A lone histidine sat among the mostly nonpolar, helical residues of the binding site on the target, a DUF2867 domain-containing protein whose sequence here may represent a single domain. The binder was a nanobody (VHH). All structures and binding effects described here were predicted by computation, and none was measured.

Target sequence: METVLPGAHYTDTFSRPINETATPEQWARALFGDVPGPGARLIWRGLLGLRLSRGPSAETVAGWRIAERGDDWIRLETTSWFLTANLLVTAADDRLTLSTYLRYDRRIGYLVWPPLSAVHRRLAPGLLRDAKLRP

Starting nanobody sequence: QVQLVESGGGLVQAGGSLRLSCVVSGSISDNYIMGWYRQAPGKQRELVAAIFDESTTYYVDSVKGRFTISKDNAKKTVYLQMNSLKPEDTADYFCNLFRWLTGENDVWGQGTQVTVSS

This is the structural model for those sequences.
């Protein structure tokens, strides 16, 4: 895999097995929704300051811009005044994988994200477990 | 099904205190986060406090040092202790369960009114 976010200061990866066939975009929408919900608005926009588009779009997932599409993966990106964020959703080898990449563009990122990262690492398996494809 | 029942609101003089409670009934997954929002007349609903786990909480700047969110997992209850209340804190207060990073299946209570008189 080529480097998703050059200079990333934080990365993580979580996966689970899947038995459904769907595109990476369909899986990303199963994980996060078409528009940002209350949790996404609190964490991404409120605490991290990330830019999120409001409405549904073929070019966004939960307010994140779709930056690239591959055969088995989709890359979502956005930024705030102090960090650059990428999410990579991969659906390959009968596994759904979510990878998070953050670069701290300002020093405050070292204060804001670390406590939230611990919460994220504890809750991410449940996010993957509860993702449901739409009919 | 999950239901939220708020209590503890009322009328209080500025400088006073109130403790809001939110009891969760039903089965919830371990990926829910509990929080308190408020909505003053003519304004949008805003986050007041959230508790991500026992050691990680968030407060809006206007309530830091005055409000404390806590939870009791055995009682399935989240609390908001509100001290040094100001008239600006007057609002409907809502308990919310929401999922980490998704908008699906969030749960709201019906709210409890807090009125702070000068």
């Amino acid at each position: 895999m080529e480097t998703v976010l050059p200079g990333a200061h934080y990365t993580d990866t979580f996966s689970r097995p899947i038995n459904e066939t769907a595109t990476p975009e369909q899986w990303a929408r199963a994980l996060f929704g078409d528009v940002p919900g209350p949790g996404a608005r609190l964490i991404w926009r409120g605490l991290l300051g990330l830019r999120l588009s409001r409405g549904p779009s073929a070019e966004t997932v939960a307010g994140w811009r779709i930056a690239e599409r591959g055969d088995d993966w989709i890359r979502l990106e956005t930024t705030s005044w102090f960090l650059t964020a990428n999410l990579l959703v991969t659906a390959a080898d009968d596994r759904l994988t979510l990878s998070t990449y953050l670069r701290y563009d300002r020093r405050i990122g070292y204060l804001v994200w670390p406590p939230l990262s611990a919460v994220h690492r504890r809750l991410a398996p449940g996010l993957l477990r509860d993702a449901k494809l739409r009919p | 099904q999950v239901q939220l029942v708020e209590s503890g609101g009322g009328l209080v003089q500025a400088g006073g205190s109130l403790r809001l409670s939110c009891v969760v009934s039903g089965s919830i997954s371990d990926n829910y986060i509990m929080g308190w929002y408020r909505q003053a007349p003519g304004k949008q609903r805003e986050l007041v406090a959230a508790i991500f786990d026992e050691s990680t909480t968030y407060y809006v700047d206007s309530v830091k040092g005055r409000f404390t969110i806590s939870k009791d997992n055995a009682k399935k209850t989240v609390y908001l202790q509100m001290n040094s209340l100001k008239p600006e804190d007057t609002a409907d207060y809502f308990c919310n369960l929401f999922r980490w990073l998704t908008g699906e299946n969030d749960v709201w209570g019906q709210g409890t009114q807090v009125t702070v008189s000068s």

Residues were numbered sequentially along each chain, without an antibody numbering scheme. In the starting model, the nanobody's Trp100, in CDR3, hydrogen-bonded to that histidine, His120. Binder Phe52, Phe98 and Leu101 lay against a hydrophobic surface that included target Leu42, Ile43 and Trp44. Binder Asp30, Asp53 and Arg99 formed salt bridges with target Arg129, Arg122 and Asp130, respectively. Each candidate was made from, and compared with, the current lead, initially this design.

The first candidate carried serine in place of Asp30 in CDR1, with leucine in place of Phe52 and glycine in place of Asp53 in CDR2. Predicted binding was reduced, and the complex could not be modelled reliably. The mutations removed the acids paired with target Arg129 and Arg122 and shrank a side chain that had covered Leu42, Ile43, Leu47, Leu116 and Val119. Their separate effects were unresolved.

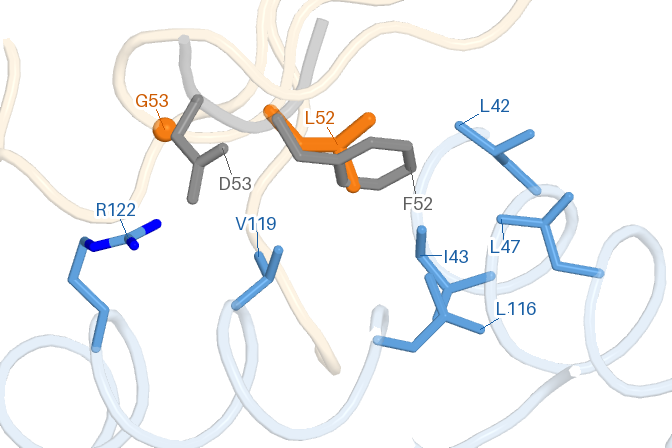
Leucine in place of Phe52 and glycine in place of Asp53 near target Ile43, Val119 and Arg122, with old side chains gray, new ones orange and target residues blue. In every panel, a dashed line is a polar contact in that particular model; the text follows the consensus of the predictions, so the two can differ.

With asparagine in place of Gly103 in CDR3, predicted binding was essentially unchanged. The glycine had only grazed target Phe32, Gly37 and Pro38, whereas asparagine rested against Phe32 and Gly33, and binder Phe98 gained contact with Ile43. The added contacts brought no evident benefit, and the mutation was not retained.

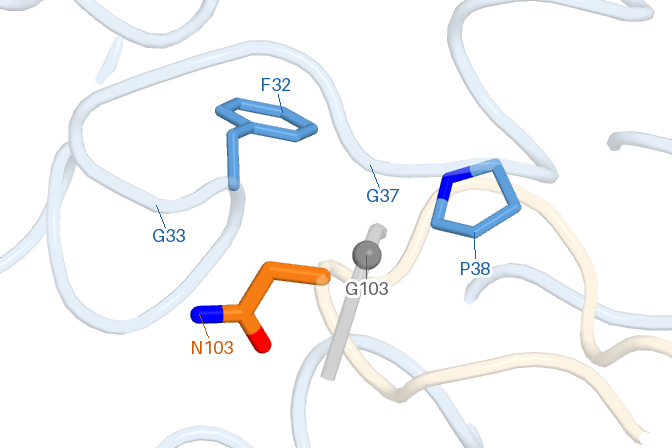
Asparagine in place of Gly103, with target Phe32, Gly33, Gly37 and Pro38.

The next candidate combined aspartate in place of Ser29 in CDR1 with leucine in place of Gly103 and methionine in place of Asp106 in CDR3. It was predicted to bind more weakly and had no dependable binding mode. Ser29 had lain near both Arg129 and Asp130 of the target, so a new acid might have met repulsion as well as attraction. The contact of Asp106 with target Pro38 may also have been disturbed.

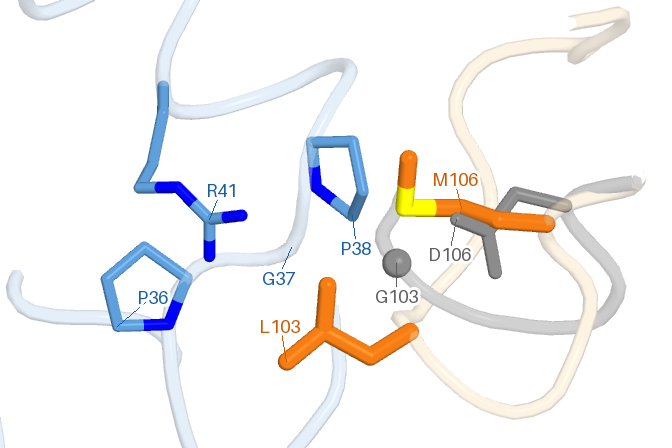
Leucine in place of Gly103 and methionine in place of Asp106, laid onto the earlier pose beside target Gly37, Pro38 and Arg41.

Lysine in place of Arg99 in CDR3 left predicted affinity about the same. Arginine had both pressed against target Asp130 and formed a salt bridge with it, and lysine kept only the bridge. Either positive side chain apparently sufficed, and the starting design remained the current lead.

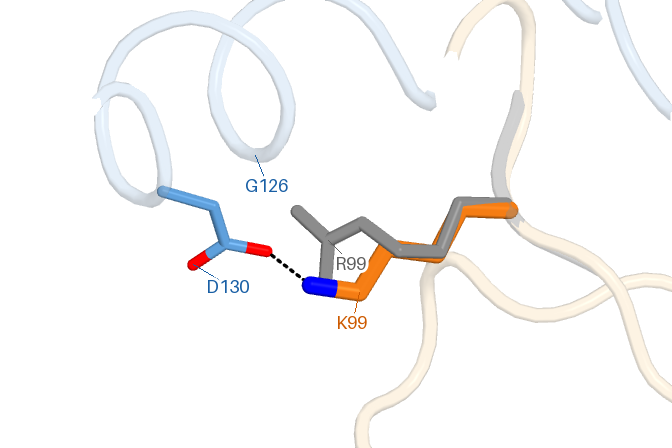
Lysine in place of Arg99, with target Gly126 and Asp130.

Threonine in place of Asp30, aspartate in place of Tyr58 in CDR2 and serine in place of Arg99 together had a strongly negative predicted effect. No trustworthy complex emerged. The charges that had paired with target Arg129 and Asp130 were gone, and an acid replaced the ring that had rested on target Leu47. Any of these changes could have contributed.

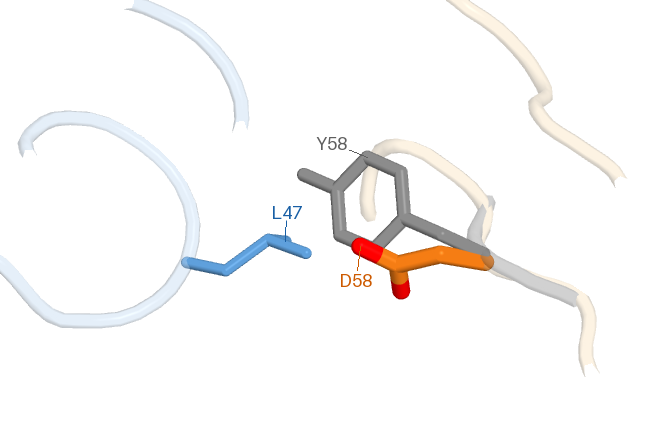
Aspartate in place of Tyr58, laid onto the earlier pose beside target Leu47.

A candidate with valine in place of Thr56 in CDR2, lysine in place of Arg99 and tyrosine in place of Trp100 was predicted to bind more tightly. Valine, similar in shape to threonine but nonpolar, kept contact with target Val119 and added Pro115. Tyrosine lost Val119 but preserved the packing against Ile43, His120 and Leu123 and the hydrogen bond to His120. Lysine still paired with Asp130, and binder Leu101 gained Phe32 and Ala40. Since lysine alone had been neutral, the gain probably involved position 56 or 100. All three mutations were carried forward.

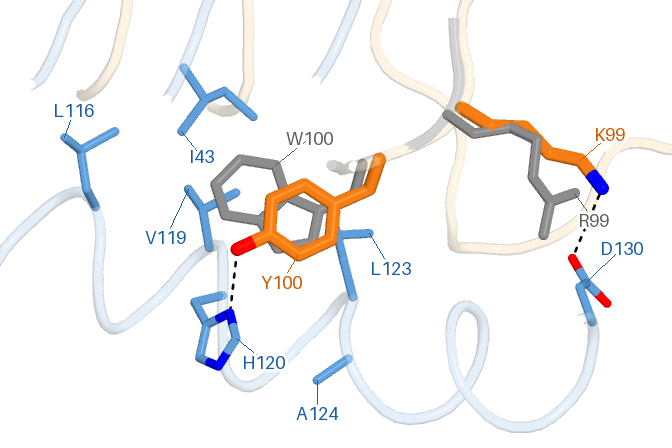
Tyrosine in place of Trp100 and lysine in place of Arg99, with target Ile43, His120, Leu123 and Asp130.

Predicted affinity fell sharply with histidine in place of Tyr100, and the model could no longer place the nanobody with confidence. Histidine is aromatic and can form hydrogen bonds, but it is smaller and more polar than tyrosine or tryptophan. It may have been unable to fill the space between target Ile43 and Leu123 while also reaching His120.

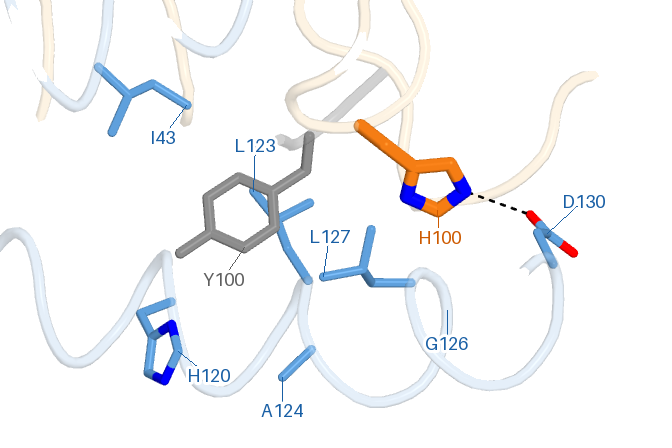
Histidine in place of Tyr100, with target Ile43, His120 and Leu123.

Asparagine in place of Thr102 in CDR3 made no appreciable difference to predicted binding. Both small polar residues only brushed target Leu31, Phe32, Gly37 and Leu127, with asparagine also approaching Ala30. Threonine was kept.

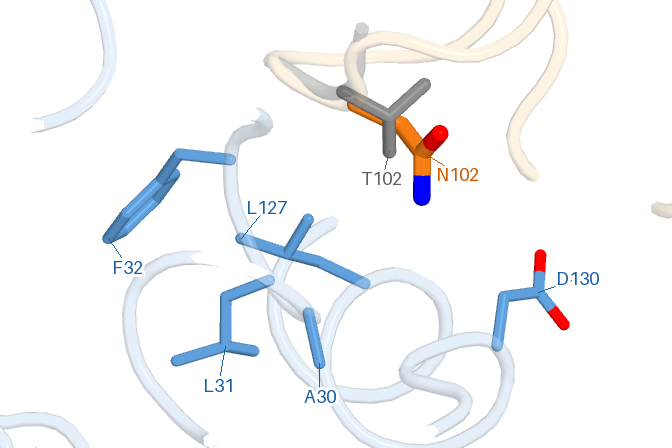
Asparagine in place of Thr102, with target Ala30, Leu31, Phe32 and Leu127.

With valine in place of Phe52, the nanobody was about as likely to bind, by the model. Phenylalanine had touched target Leu42, Ile43, Leu47 and Val119 and made a backbone hydrogen bond with Arg122, while valine kept only Val119. Binder Ile33 lost target Leu123, and the framework's Leu47 lost target Leu42. Binder Asp53 regained its salt bridge with Arg122, which may have offset these losses. The current lead stood.

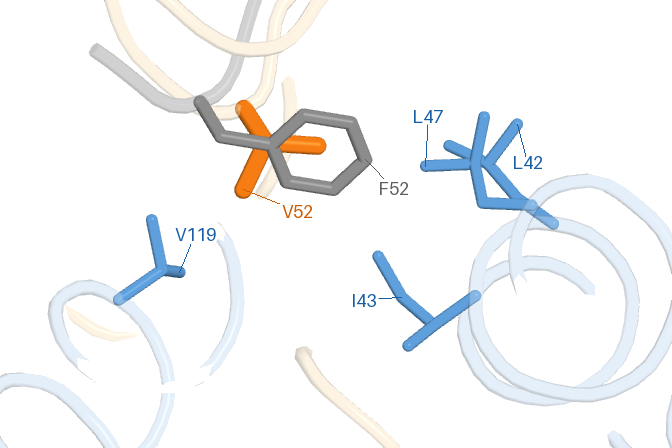
Valine in place of Phe52, with target Leu42, Ile43, Leu47 and Val119.

Leucine in place of Phe52 improved predicted binding. It gave up target Leu42 but retained Ile43, Leu47, Val119 and the backbone hydrogen bond with Arg122. Elsewhere, binder Ile33 lost Leu123 and binder Leu101 lost Ala40. The contacts did not explain the gain, although leucine may have fitted more easily than the ring while reaching farther than valine. It joined the current lead, which suggested that the first candidate had suffered from its other mutations or its different background.

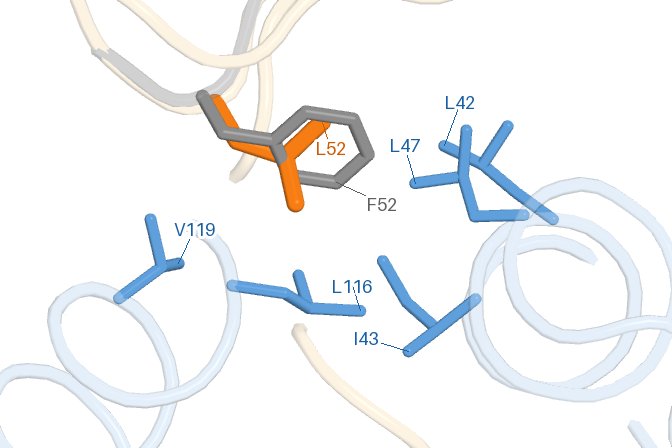
Leucine in place of Phe52, with target Leu42, Ile43, Leu47 and Val119.

A candidate bearing asparagine in place of Tyr100, glutamate in place of Leu101 and arginine in place of Thr102 was far less likely to bind, by the model. Its position on the target was uncertain. It lacked the ring that engaged target His120 and carried a charge where leucine had nestled among Phe32, Ile43, Trp44 and Leu127. Burying polar groups in this hydrophobic region would be costly, though no single mutation could be blamed.

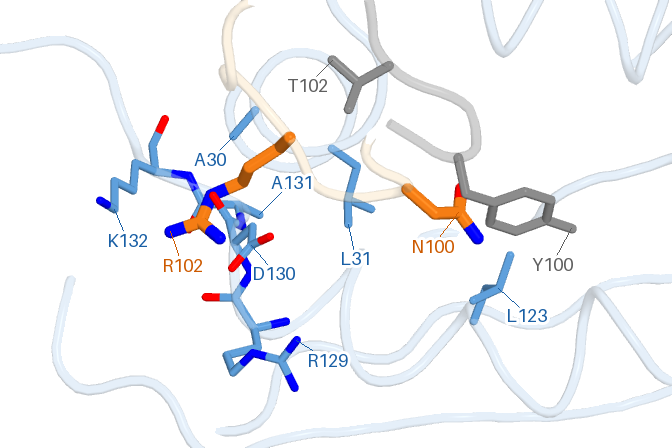
Arginine in place of Thr102 and asparagine in place of Tyr100, laid onto the earlier pose near target Leu31, Leu123 and Asp130.

The predicted effect of serine in place of Thr102 was positive. Like threonine, serine made only glancing contacts, in its case with target Leu31, Phe32, Gly37 and Leu127. However, binder Ile33 recovered Leu123 and binder Leu101 recovered Ala40. Removing a methyl group may have let the neighboring residues settle more closely, and this candidate became the current lead.

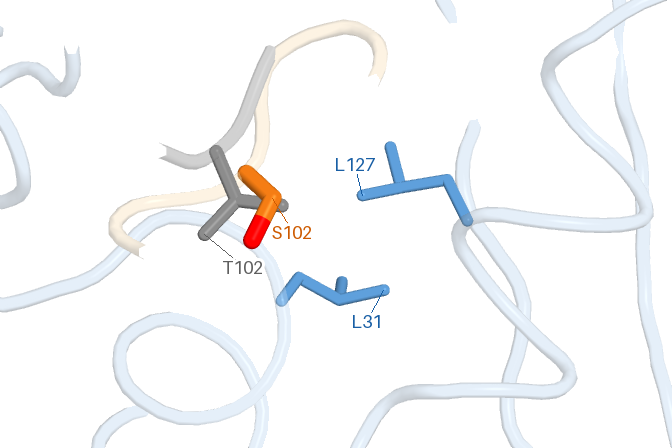
Serine in place of Thr102, with target Leu31 and Leu127.

Predicted affinity fell with glutamate in place of Asp53, phenylalanine in place of Gly103 and leucine in place of Glu104 in CDR3. Glutamate reached target Val119 and formed a salt bridge with Arg122, phenylalanine spread across Ala30, Leu31, Phe32 and Gly33, and leucine remained peripheral. The backbone hydrogen bond between position 103 and target Phe32 disappeared, as did the contact of binder Ile33 with Leu123. Additional contacts thus did not guarantee a better prediction.

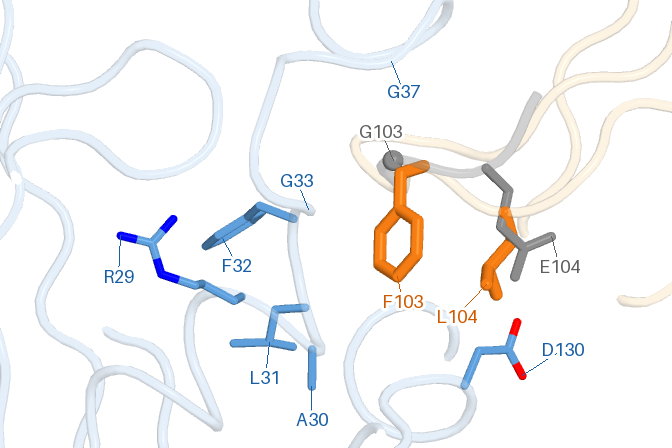
Phenylalanine in place of Gly103 and leucine in place of Glu104, with target Leu31, Phe32, Gly33 and Asp130.

Phenylalanine in place of Leu101 greatly reduced predicted binding. The ring kept target Phe32, Trp44 and Leu127 and reached His120, but lost Ala40 and Ile43. Binder Ile33 again left Leu123, and Gly103 lost its backbone hydrogen bond with Phe32. The pocket appeared to select for shape as well as hydrophobicity, with a flat ring fitting less well than branched leucine.

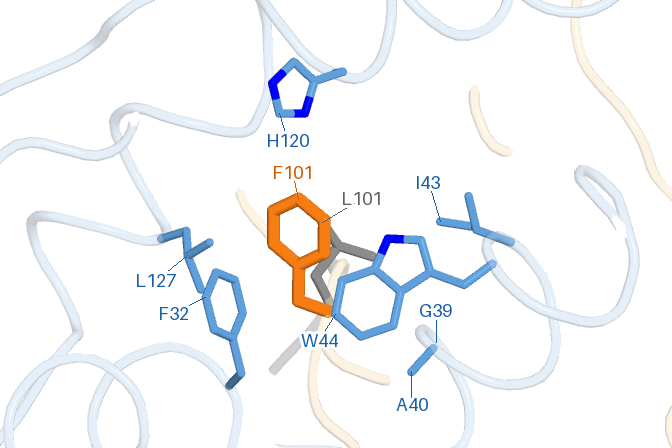
Phenylalanine in place of Leu101, with target Phe32, Ala40, Ile43, Trp44 and Leu127.

A candidate with phenylalanine in place of each of Leu52, Tyr100 and Leu101 was predicted to bind much more weakly. Phe52 regained target Leu42 but lost the backbone hydrogen bond with Arg122. Phe100, lacking a hydroxyl, left His120 for Gly39 and Ala40, and Phe101 again missed Ile43. New backbone hydrogen bonds formed with Gly37, Gly39 and Ala40, while the one with Phe32 was lost, along with contacts from binder Tyr58 and Phe98. Because Phe101 alone had been so unfavorable, the cost of the other mutations was unclear.

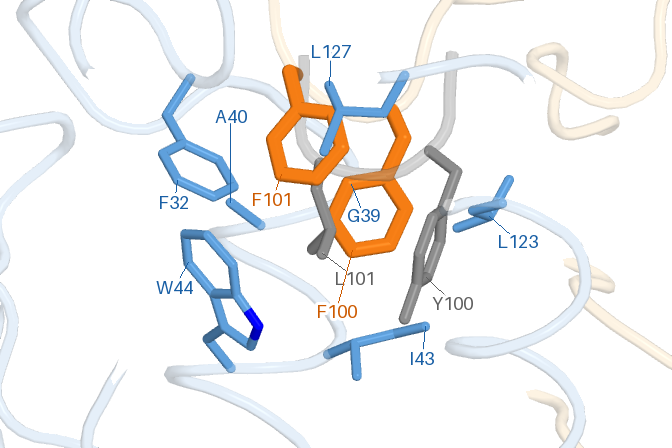
Phenylalanine in place of both Leu101 and Tyr100, with target Phe32, Gly39, Ala40, Ile43 and Trp44.

Leucine in place of Ala50 in CDR2, serine in place of Asp53 and asparagine in place of Gly103 together raised predicted affinity markedly. Leucine packed against target Leu42, which alanine had scarcely reached. Serine, like aspartate, stayed at the margin of Val119 and Arg122, and asparagine exchanged the backbone hydrogen bond for packing against Phe32 and Gly33. Binder Tyr58 gained Leu116 and Phe98 gained Ile43, while Leu52 lost Ile43, Phe98 lost Pro38 and Leu101 lost Ala40. Better coverage of Leu42 was a plausible contributor, but only Asn103 had been tried alone, without effect in the starting design. All three were retained.

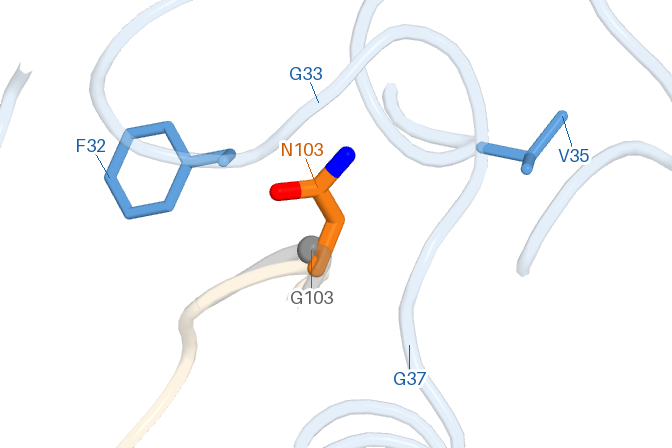
Asparagine in place of Gly103, with target Phe32, Gly33, Val35 and Gly37.

This candidate was the best design overall, with a confidently modelled interface and much tighter predicted binding than the start. It carried forward Leu50, Leu52, Ser53, Val56, Lys99, Tyr100, Ser102 and Asn103.

Final nanobody sequence: QVQLVESGGGLVQAGGSLRLSCVVSGSISDNYIMGWYRQAPGKQRELVALILSESVTYYVDSVKGRFTISKDNAKKTVYLQMNSLKPEDTADYFCNLFKYLSNENDVWGQGTQVTVSS

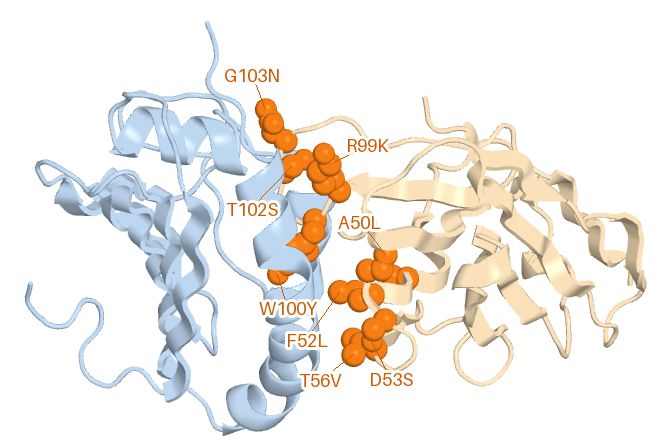
The final complex, with the target pale blue, the binder pale orange and side chains that differ from the start shown as orange spheres.

The predictions favored an interface centered on CDR3, with a large aromatic residue at binder position 100 able to hydrogen-bond to target His120, and leucine at 101 among Phe32, Ile43, Trp44 and Leu127. Binder Phe98, Leu50, Leu52, Val56 and Tyr58 covered the adjoining hydrophobic surface from target Leu42 and Leu47 to Pro115 and Val119, with leucine the preferred residue at 52. At the polar edge, the favored designs kept binder Asp30 opposite Arg129, and Asn31 and a positive residue at 99 opposite Asp130, although removal of these groups was never tested singly. Small polar residues suited binder positions 53 and 102, and a salt bridge to target Arg122 was dispensable. The predictions most clearly disfavored histidine at 100 and phenylalanine at 101. On the weaker evidence of combined mutations, they also argued against acids at 58 or 101 and bulky hydrophobic residues at 103.